The binder covers a mixed surface on ribosomal-protein-alanine acetyltransferase from Methanosarcinaceae: a stretch of β-sheet rich in hydrophobic side chains, the edge of a helix, and neighboring loops bearing aromatic and polar residues. The binder is a 113-residue nanobody (VHH).

Target sequence, possibly one domain of the protein: MIRKAKFSDLKEILEIERMSFPNPWPEGIFYSFTGHPGFVVYQTEKNITGYLIIFVVNSYAHLANIAVHPHHRRQGIGSVLIRWSIEYAARRGLKAIFLEVRENSTQVQEFYRRYGFSVRGRIRNYYPDDNALVMERKVNNK

Starting nanobody: EVQLVESGGGVVQPGGSLRLSCVASRIPVDLVSMAWYRQTPGNQRDWLATIKIFGFTRYADSVKGRFTVSRDNAKNTVYLQMNSLRPEDTALYYCRDELFGYWGQGTLVTVSS

Here is the predicted structure of the unmutated complex.
């Protein structure tokens, strides 16, 4: 079940963040987004098992962070989260969703392609040990 | 429409310093990754430095320790502080919005005696 993140979720969110990324975002950033309509969690019973942060930049959405708890992968949580982000953008009349993904993570790239994302660009050394690809999904809400 | 306007280029002696500015319109510089590139005639644009959302920075080896990227969110401006300039740093310098791919028109830096 997807719902807005609240302050009591942050401990679990930060645990997932540290397990998922070598350079995790600082706690203060998650705190600053708490209550934002684009900061949501996926809750399985009593546990937070995934989250995302998406926000509006001009006429576009930036899906800036998304993660699924490593022990809960392959349960469709990522798919629910990405579909939610598409709905978020469509409800707001936005033109497209942009995101960054590791250049060397071909599996994650293929996941995004199944949801209509395609490569638009590349950012050198975006990650400590990798470049990023910039992927775009157009939002058909016309 | 997003616009990026670079300024601060000029002629400087080897060992000198310059600070370039990139004023952005219609895009918040703290909500996208912003980067600096440079180009010499007949060559591709070379990546120099990136400032990510929330302020994290990365540098190309060729400029690490000499160049510093920063920003002022209130002025919606990204800076490139260039120190210990060498003749090889002579180039047209561009800022770029790394998420949407918009470029500025560039500012010329010439390092010569």
């Amino acid at each position: 079940m997807i719902r807005k993140a609240k302050f009591s979720d942050l401990k679990e969110i930060l645990e997932i963040e540290r397990m998922s990324f070598p350079n995790p975002w600082p706690e203060g950033i998650f705190y600053s987004f708490t209550g934002h309509p684009g900061f949501v969690v996926y809750q399985t019973e009593k546990n937070i098992t995934g989250y995302l942060i998406i926000f509006v930049v001009n006429s576009y959405a930036h899906l800036a962070n998304i993660a699924v708890h490593p022990h809960h992968r392959r349960q469709g949580i990522g798919s629910v989260l990405i579909r939610w982000s598409i709905e978020y953008a469509a409800r707001r009349g936005l033109k497209a969703i942009f995101l960054e993904v590791r250049e060397n993570s071909t599996q994650v790239q293929e996941f995004y392609r199944r949801y209509g994302f395609s490569v638009r660009g590349r950012i050198r050394n975006y990650y400590p040990d990798d470049n990023a690809l910039v992927m775009e999904r157009k939002v058909n809400n016309k | 429409e997003v616009q990026l306007v670079e300024s601060g280029g000029g002629v400087v002696q080897p060992g000198g310093s310059l600070r370039l500015s990139c004023v952005a319109s219609r895009i918040p510089v703290d909500l996208v990754s912003m980067a600096w590139y440079r180009q010499t005639p007949g060559n591709q644009r070379d990546w120099l430095a990136t400032i990510k959302i929330f302020g994290f920075t990365r540098y190309a080896d060729s400029v690490k320790g000499r160049f510093t990227v920063s920003r002022d969110n209130a002025k919606n401006t990204v800076y490139l502080q260039m120190n210990s300039l060498r003749p090889e740093d002579t180039a047209l310098y561009y800022c770029r919005d790394e998420l949407f791919g918009y470029w500025g028109q560039g500012t010329l830096v010439t390092v010569s005696s």

Numbering runs sequentially along each chain and follows no antibody scheme. All structures and binding effects here are a model's predictions, presumably reasonable but not measured. Each design changes the nanobody and is compared with the current lead, initially the starting sequence.

## Design 1: I53F

Ile53 in CDR2 packs against the target's Trp25 and Phe55. With Phe there, predicted binding is stronger, and this design becomes the current lead. The ring keeps both partners and also reaches target Phe33, His62 and Ala64, probably filling this largely aromatic pocket more completely.

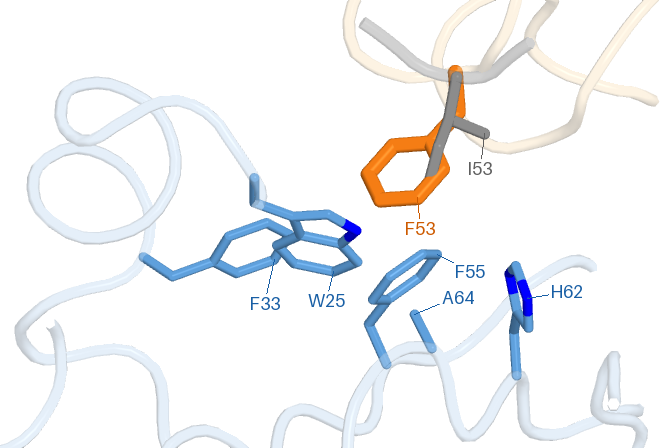
I53F among target Trp25, Phe33, Phe55, His62 and Ala64, with the old side chain gray, the new one orange and target residues blue. In every panel, a dashed line is a polar contact in that particular model; some don't hold up in repeat predictions, and the text doesn't count them.

## Design 2: F54L+F100L

Phe54 in CDR2 lies against target Trp25, Pro26 and Ile29, and Phe100 in CDR3 against Val57, Tyr60 and Phe98. The double change comes out about level in the prediction, so the current lead stays. Leu54 gives up Pro26 and Leu100 gives up Val57, but binder Ile27 now packs on Val57, which may compensate.

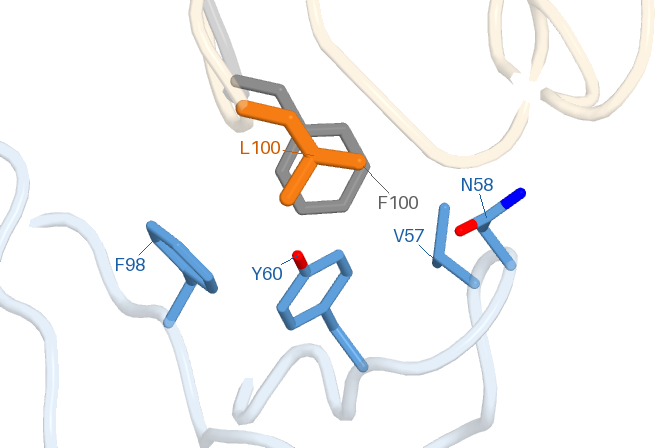
F100L beside target Val57, Asn58, Tyr60 and Phe98.

## Design 3: F54L

This time only Phe54 changes, at its site on target Trp25, Pro26 and Ile29. The design is predicted to bind worse and is dropped. Leu54 again misses Pro26, and the binder's Phe53 loses target Phe33. Comparison with design 2 suggests that F100L offsets a cost of F54L in this background.

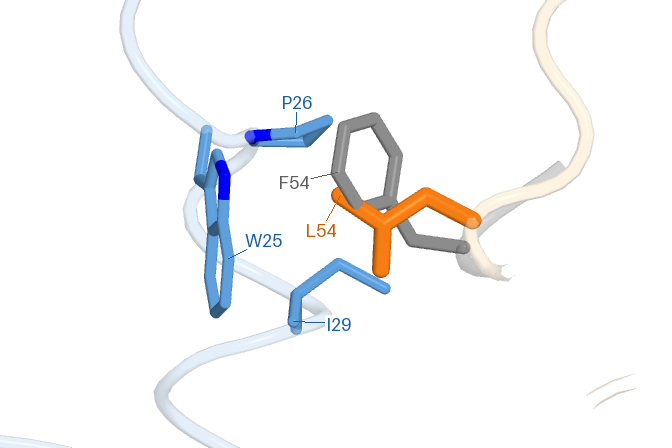
F54L beside target Trp25, Pro26 and Ile29.

## Design 4: F53M+F56E

Both positions are in CDR2: Phe53 fills the pocket around target Trp25 and Phe55, and Phe56 rests on Pro26. The pair comes out ahead in the prediction and becomes the current lead.

Met53 keeps only Trp25 and Phe55, while Glu56 just grazes target Asn23. Binder Leu31 regains a backbone hydrogen bond to target His62 that design 1 had lost. Flexible methionine may let the loops settle better, but neither change can be credited alone.

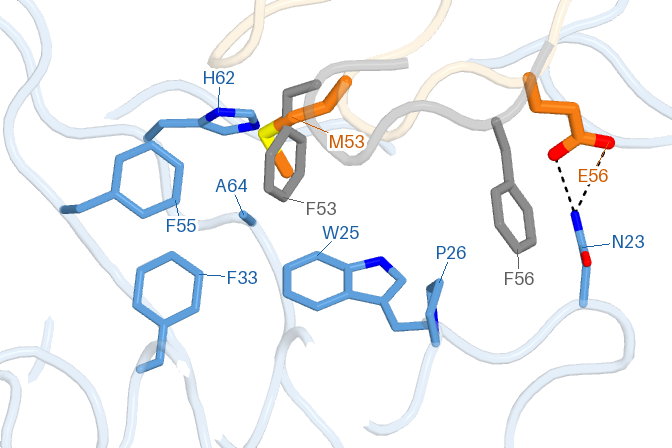
F53M+F56E with target Asn23, Trp25, Pro26, Phe33, Phe55, His62 and Ala64.

## Design 5: M53I+E98Y

Met53 contacts target Trp25 and Phe55, and Glu98 in CDR3 lies on Ile123. Predicted binding is far weaker, and both changes are discarded. Ile53 holds only Trp25, and binder Leu31 loses its bond to His62, although Tyr98 adds target Tyr126. Shorter reach at 53 or extra bulk at 98 could be responsible.

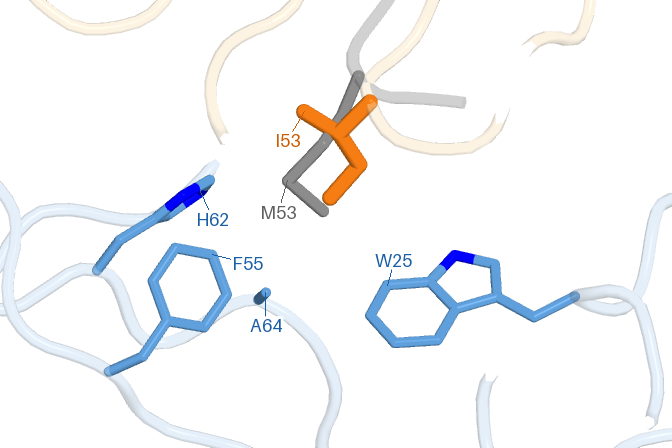
M53I near target Trp25, Phe55, His62 and Ala64.

## Design 6: I27L+F100H

Ile27 in CDR1 brushes target Val57, while Phe100 packs on Val57, Tyr60 and Phe98. Expected affinity is essentially unchanged, and the current lead stands. Both replacements keep their partners, though binder Arg26 loses its backbone hydrogen bond to target Asn58. Position 100 appears to tolerate a more polar ring.

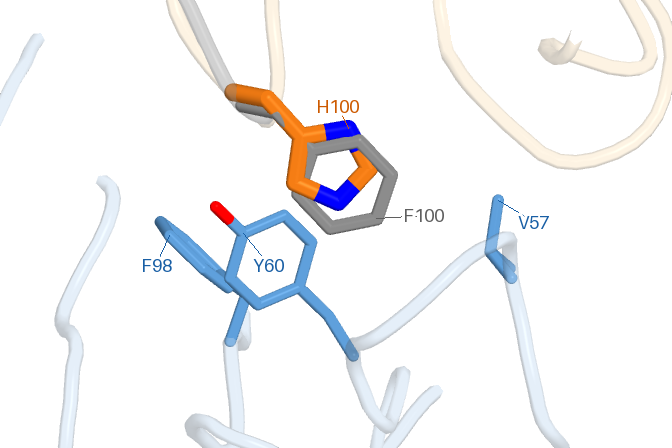
F100H against target Val57, Tyr60 and Phe98.

## Design 7: S33T+F100L

Ser33 in CDR1 makes only glancing contact with target Ile123 and Tyr126, and Phe100 sits on Val57, Tyr60 and Phe98. The prediction is close to a tie, so neither change is kept. Thr33 packs on both its neighbors and binder Ile27 takes over Val57 from position 100, but Met53 loses target Trp25. Gains and losses may cancel.

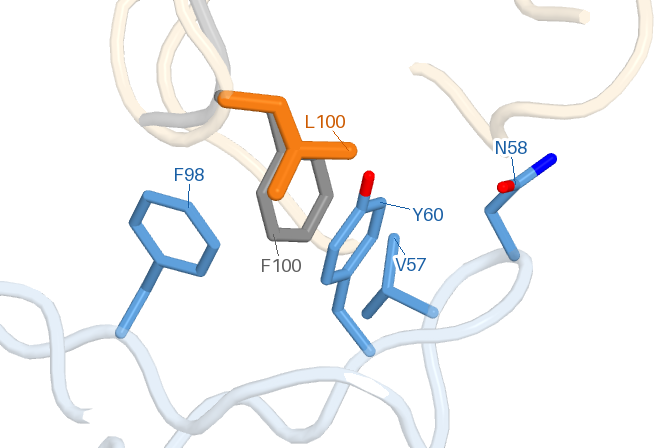
F100L with target Val57, Asn58, Tyr60 and Phe98.

## Design 8: S33Q+F54Y

Ser33 is at the edge of contact with target Ile123 and Tyr126, and Phe54 packs on Trp25 and Ile29. These changes are expected to reduce affinity and are set aside. Yet Gln33 hydrogen-bonds to target Glu100 and Tyr126, and Tyr54 adds Pro26. The contacts do not explain the loss, though burying polar groups can cost more than their bonds return.

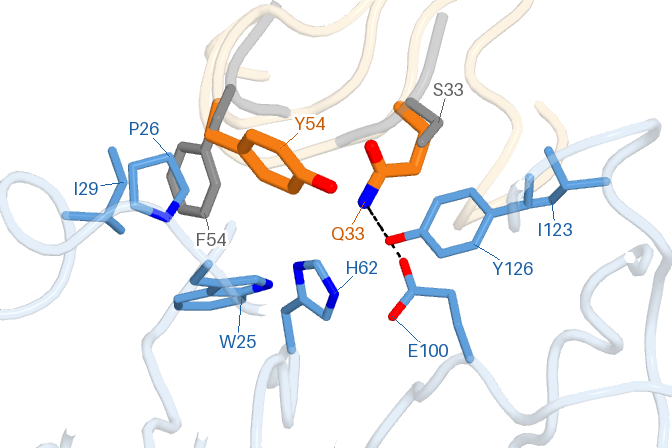
S33Q+F54Y with target Trp25, Pro26, Ile29, His62, Glu100, Ile123 and Tyr126.

## Design 9: F54L+F100L

The pair from design 2 returns, now alongside Met53 and Glu56. Here Phe54 touches target Trp25 and Ile29, and Phe100 touches Val57, Tyr60 and Phe98. The design is predicted to bind better and takes over as the current lead.

Leu54 keeps both partners, and Leu100 cedes Val57 to binder Ile27. Met53 reaches target Ala64, and binder Arg58 gains a hydrogen bond to the backbone of target Tyr126. Phe54 had already lost Pro26 in this background, so shrinking it may now cost less.

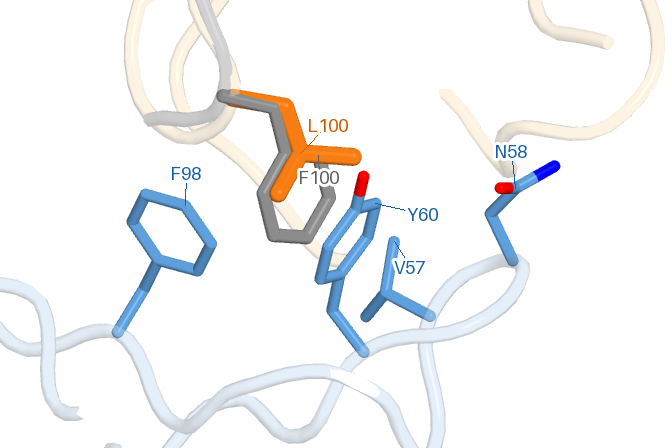
F100L next to target Val57, Asn58, Tyr60 and Phe98.

## Design 10: S33R+L99N

Ser33 skims target Tyr126, and the binder's Leu99 in CDR3 packs on His62 and Phe98. This design falls far behind in the prediction and is dropped. The model cannot place it confidently, so its contacts are unknown. Arginine may crowd the interface, or asparagine may suit the leucine's hydrophobic site poorly.

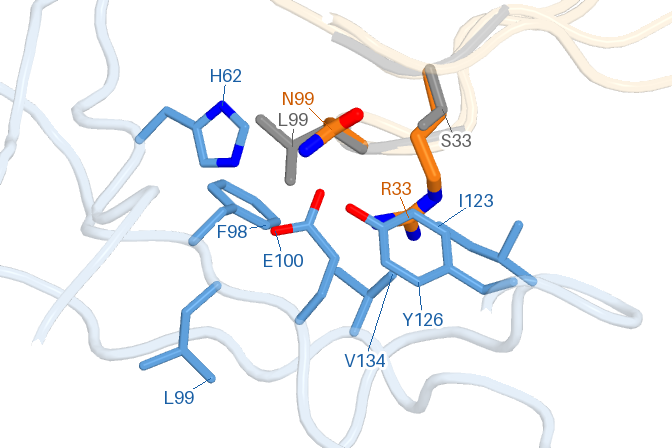
S33R+L99N laid onto the current lead's pose, near target His62, Phe98, Leu99, Glu100, Ile123, Tyr126 and Val134.

## Design 11: L31N+L100V

Leu31 in CDR1 packs on target Phe55 and Val57 and makes a backbone hydrogen bond to His62, while Leu100 contacts Tyr60 and Phe98. Predicted binding hardly moves, leaving the current lead in place. Asn31 loses Val57 but keeps Phe55 and the bond, and Val100 retains both partners. A restored hydrogen bond from binder Tyr102 to target Tyr60 may make up the difference.

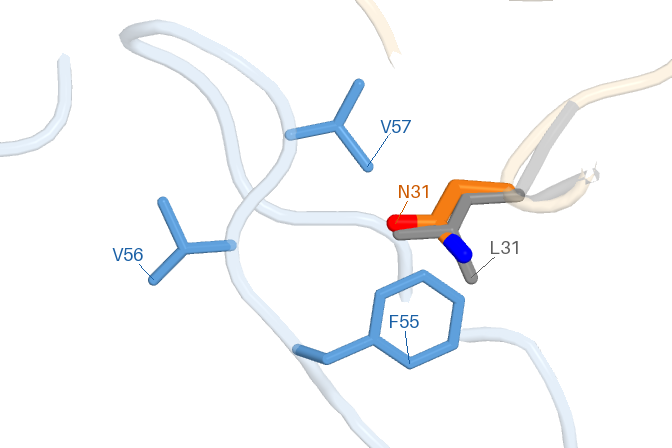
L31N beside target Phe55, Val56 and Val57.

## Design 12: E98D+L99Y

Binder Glu98 rests on target Ile123, and its neighbor Leu99 on His62 and Phe98. A large drop in affinity is predicted, and the pair is not kept. Both positions retain their partners, and Tyr99 even hydrogen-bonds to target Glu100. However, binder Leu31 loses its His62 bond and Met53 leaves Ala64, hinting that the larger ring displaces nearby loops.

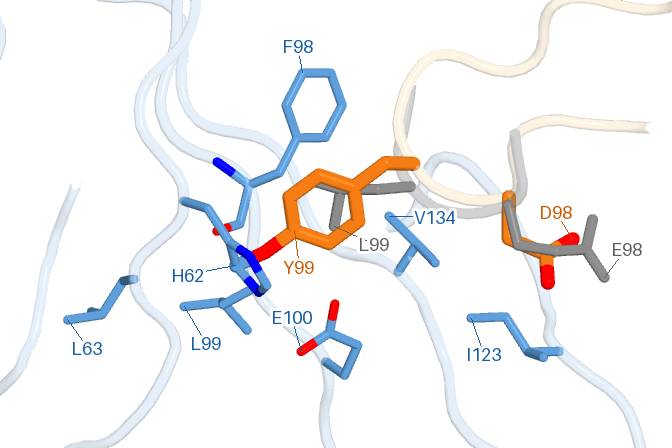
E98D+L99Y with target His62, Leu63, Phe98, Leu99, Glu100, Ile123 and Val134.

## Design 13: M53P+L54M

Met53 packs on target Trp25, Phe55 and Ala64, and Leu54 on Trp25 and Ile29. The design is predicted to bind much worse and is discarded. Met54 preserves the leucine's contacts, whereas Pro53 leaves the pocket and only grazes His62. Proline, short and restrictive for the backbone, is the likelier cause.

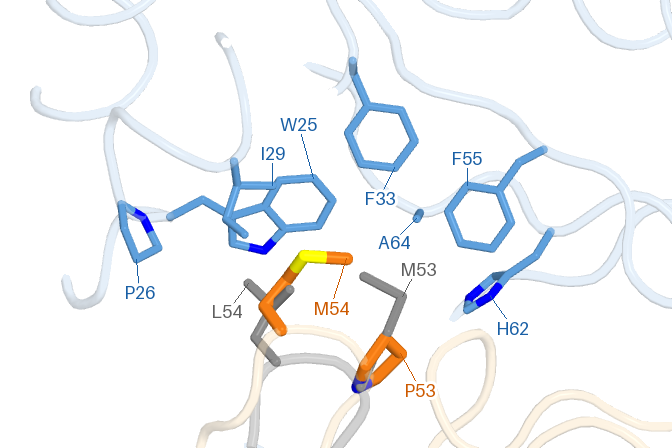
M53P+L54M among target Trp25, Pro26, Ile29, Phe33, Phe55, His62 and Ala64.

## Design 14: R26Y+E98G

Arg26 in CDR1 makes a backbone hydrogen bond to target Asn58, and Glu98 packs on Ile123. Predicted binding is weaker, so the current lead remains. Tyr26 keeps the bond, but Gly98 scarcely meets Ile123 and Val134, and binder Arg58 loses its bond to Tyr126. Glycine may both remove packing and loosen CDR3.

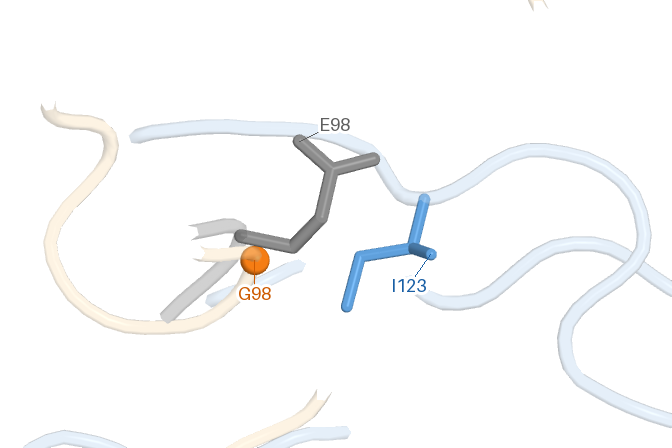
E98G beside target Ile123.

## Design 15: L100Y

Leu100 sits against target Tyr60 and Phe98. Tyrosine comes out behind in the prediction and is not adopted. It reaches target Val57, but binder Ile27 loses that contact and Arg26 loses its bond to Asn58. The largest side chain tried here seems to compete with CDR1 for room.

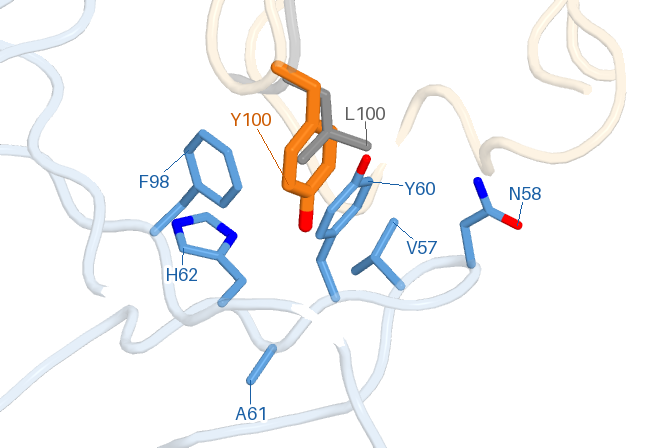
L100Y with target Val57, Asn58, Tyr60, Ala61, His62 and Phe98.

## Design 16: L99I

The binder's Leu99 packs on target His62 and Phe98. Swapping it for its isomer is expected to reduce affinity, so leucine stays. Ile99 keeps both partners and adds target Glu100, while binder Arg58 loses its Tyr126 bond. Since size and hydrophobicity are similar, the site probably senses where the side chain branches.

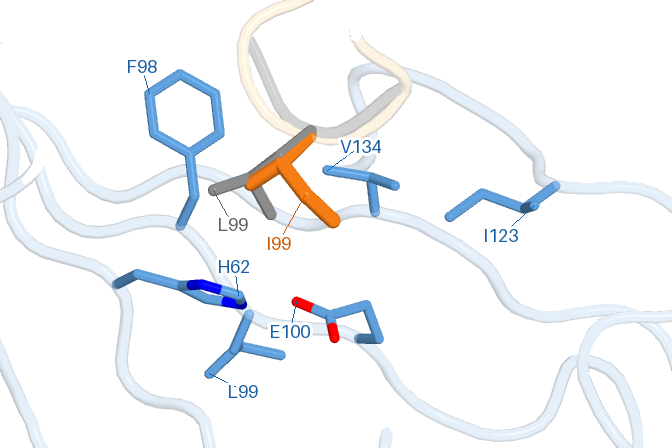
L99I near target His62, Phe98, Leu99, Glu100, Ile123 and Val134.

## Design 17: K52D+R96D

Lys52 in CDR2 packs on target Tyr126 and hydrogen-bonds to its backbone, while Arg96 in CDR3 hardly contacts Arg122. Predicted binding is much weaker, and both changes are dropped. No reliable pose emerges. Aspartate lacks lysine's reach and cannot donate its hydrogen bond, a plausible cause, though reversing the charge at 96 may also disturb the nanobody itself.

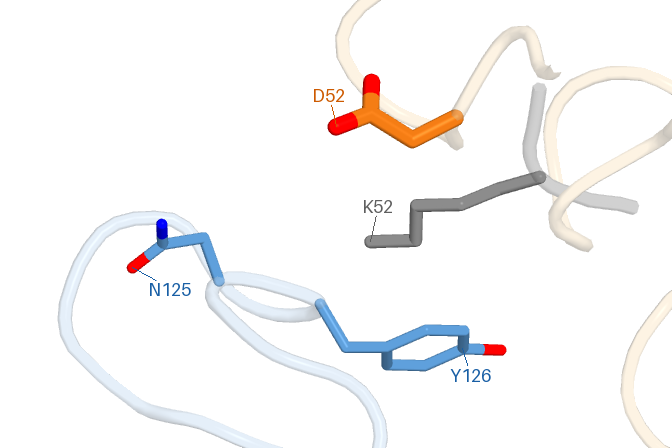
K52D beside target Asn125 and Tyr126.

## Design 18: R26Y+Y102L

Arg26 has its backbone bond to target Asn58, and Tyr102 in CDR3 lightly touches Tyr60. This design is predicted to bind worse and is not kept. Tyr26 now only brushes Asn58, Leu102 has no stable contact, and binder Arg58 loses its Tyr126 bond. Weaker support at the rim may shift the nanobody, but the two changes cannot be separated.

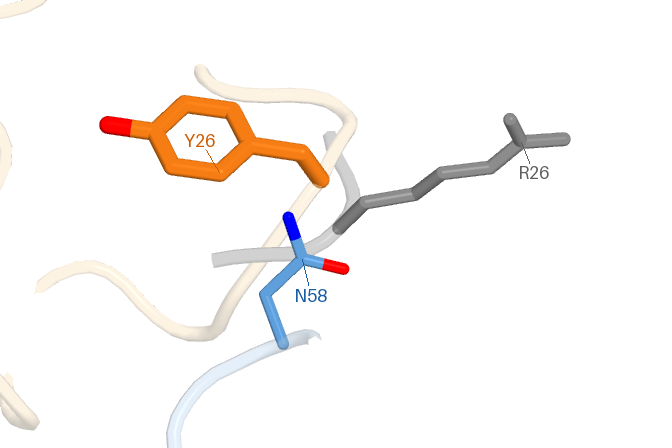
R26Y beside target Asn58.

## What the predictions favor

Design 9 is the best overall. It differs from the start by I53M+F54L+F56E+F100L and is predicted to bind far better, with a confidently modelled interface.

Final nanobody: EVQLVESGGGVVQPGGSLRLSCVASRIPVDLVSMAWYRQTPGNQRDWLATIKMLGETRYADSVKGRFTVSRDNAKNTVYLQMNSLRPEDTALYYCRDELLGYWGQGTLVTVSS

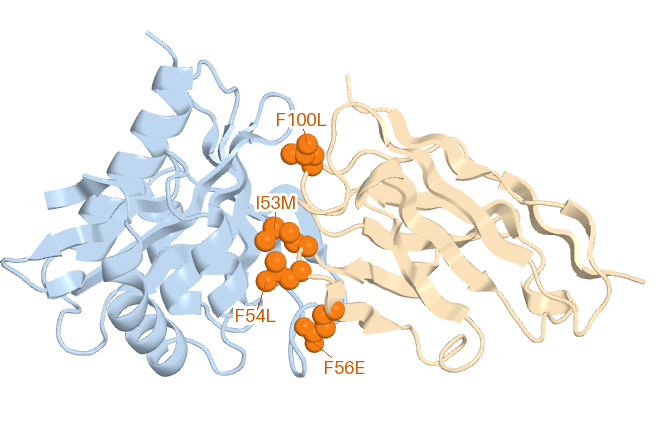
The whole final complex, with the target pale blue, the binder pale orange and side chains that differ from the start as orange spheres.

The predictions favor well-fitted hydrophobic side chains on the target's aromatic patches. Binder position 53 does best with enough reach for the Trp25 and Phe55 pocket, as Met or Phe provides. Leu54 suits Trp25 and Ile29 when accompanied by Met53, Glu56 and Leu100. Against target His62 and Phe98, position 99 favors leucine even over isoleucine. Position 100, on Tyr60 and Phe98, is more tolerant, and a modest side chain there leaves Val57 to CDR1.

Around these patches, the favored designs keep binder Lys52 and Arg58 bonded to the backbone of the target's Asn125–Tyr126 loop, Glu98 on Ile123, and the backbone bonds of Arg26 and Leu31 to Asn58 and His62.

The predictions argue against Tyr at 100 and, less certainly because they came in pairs, against Pro at 53, Asp at 52 or 96, Asn or Tyr at 99, long polar side chains at 33, and replacing Arg26 or Glu98. Extra contacts alone are a poor guide to predicted affinity, especially when they come at a neighboring loop's expense.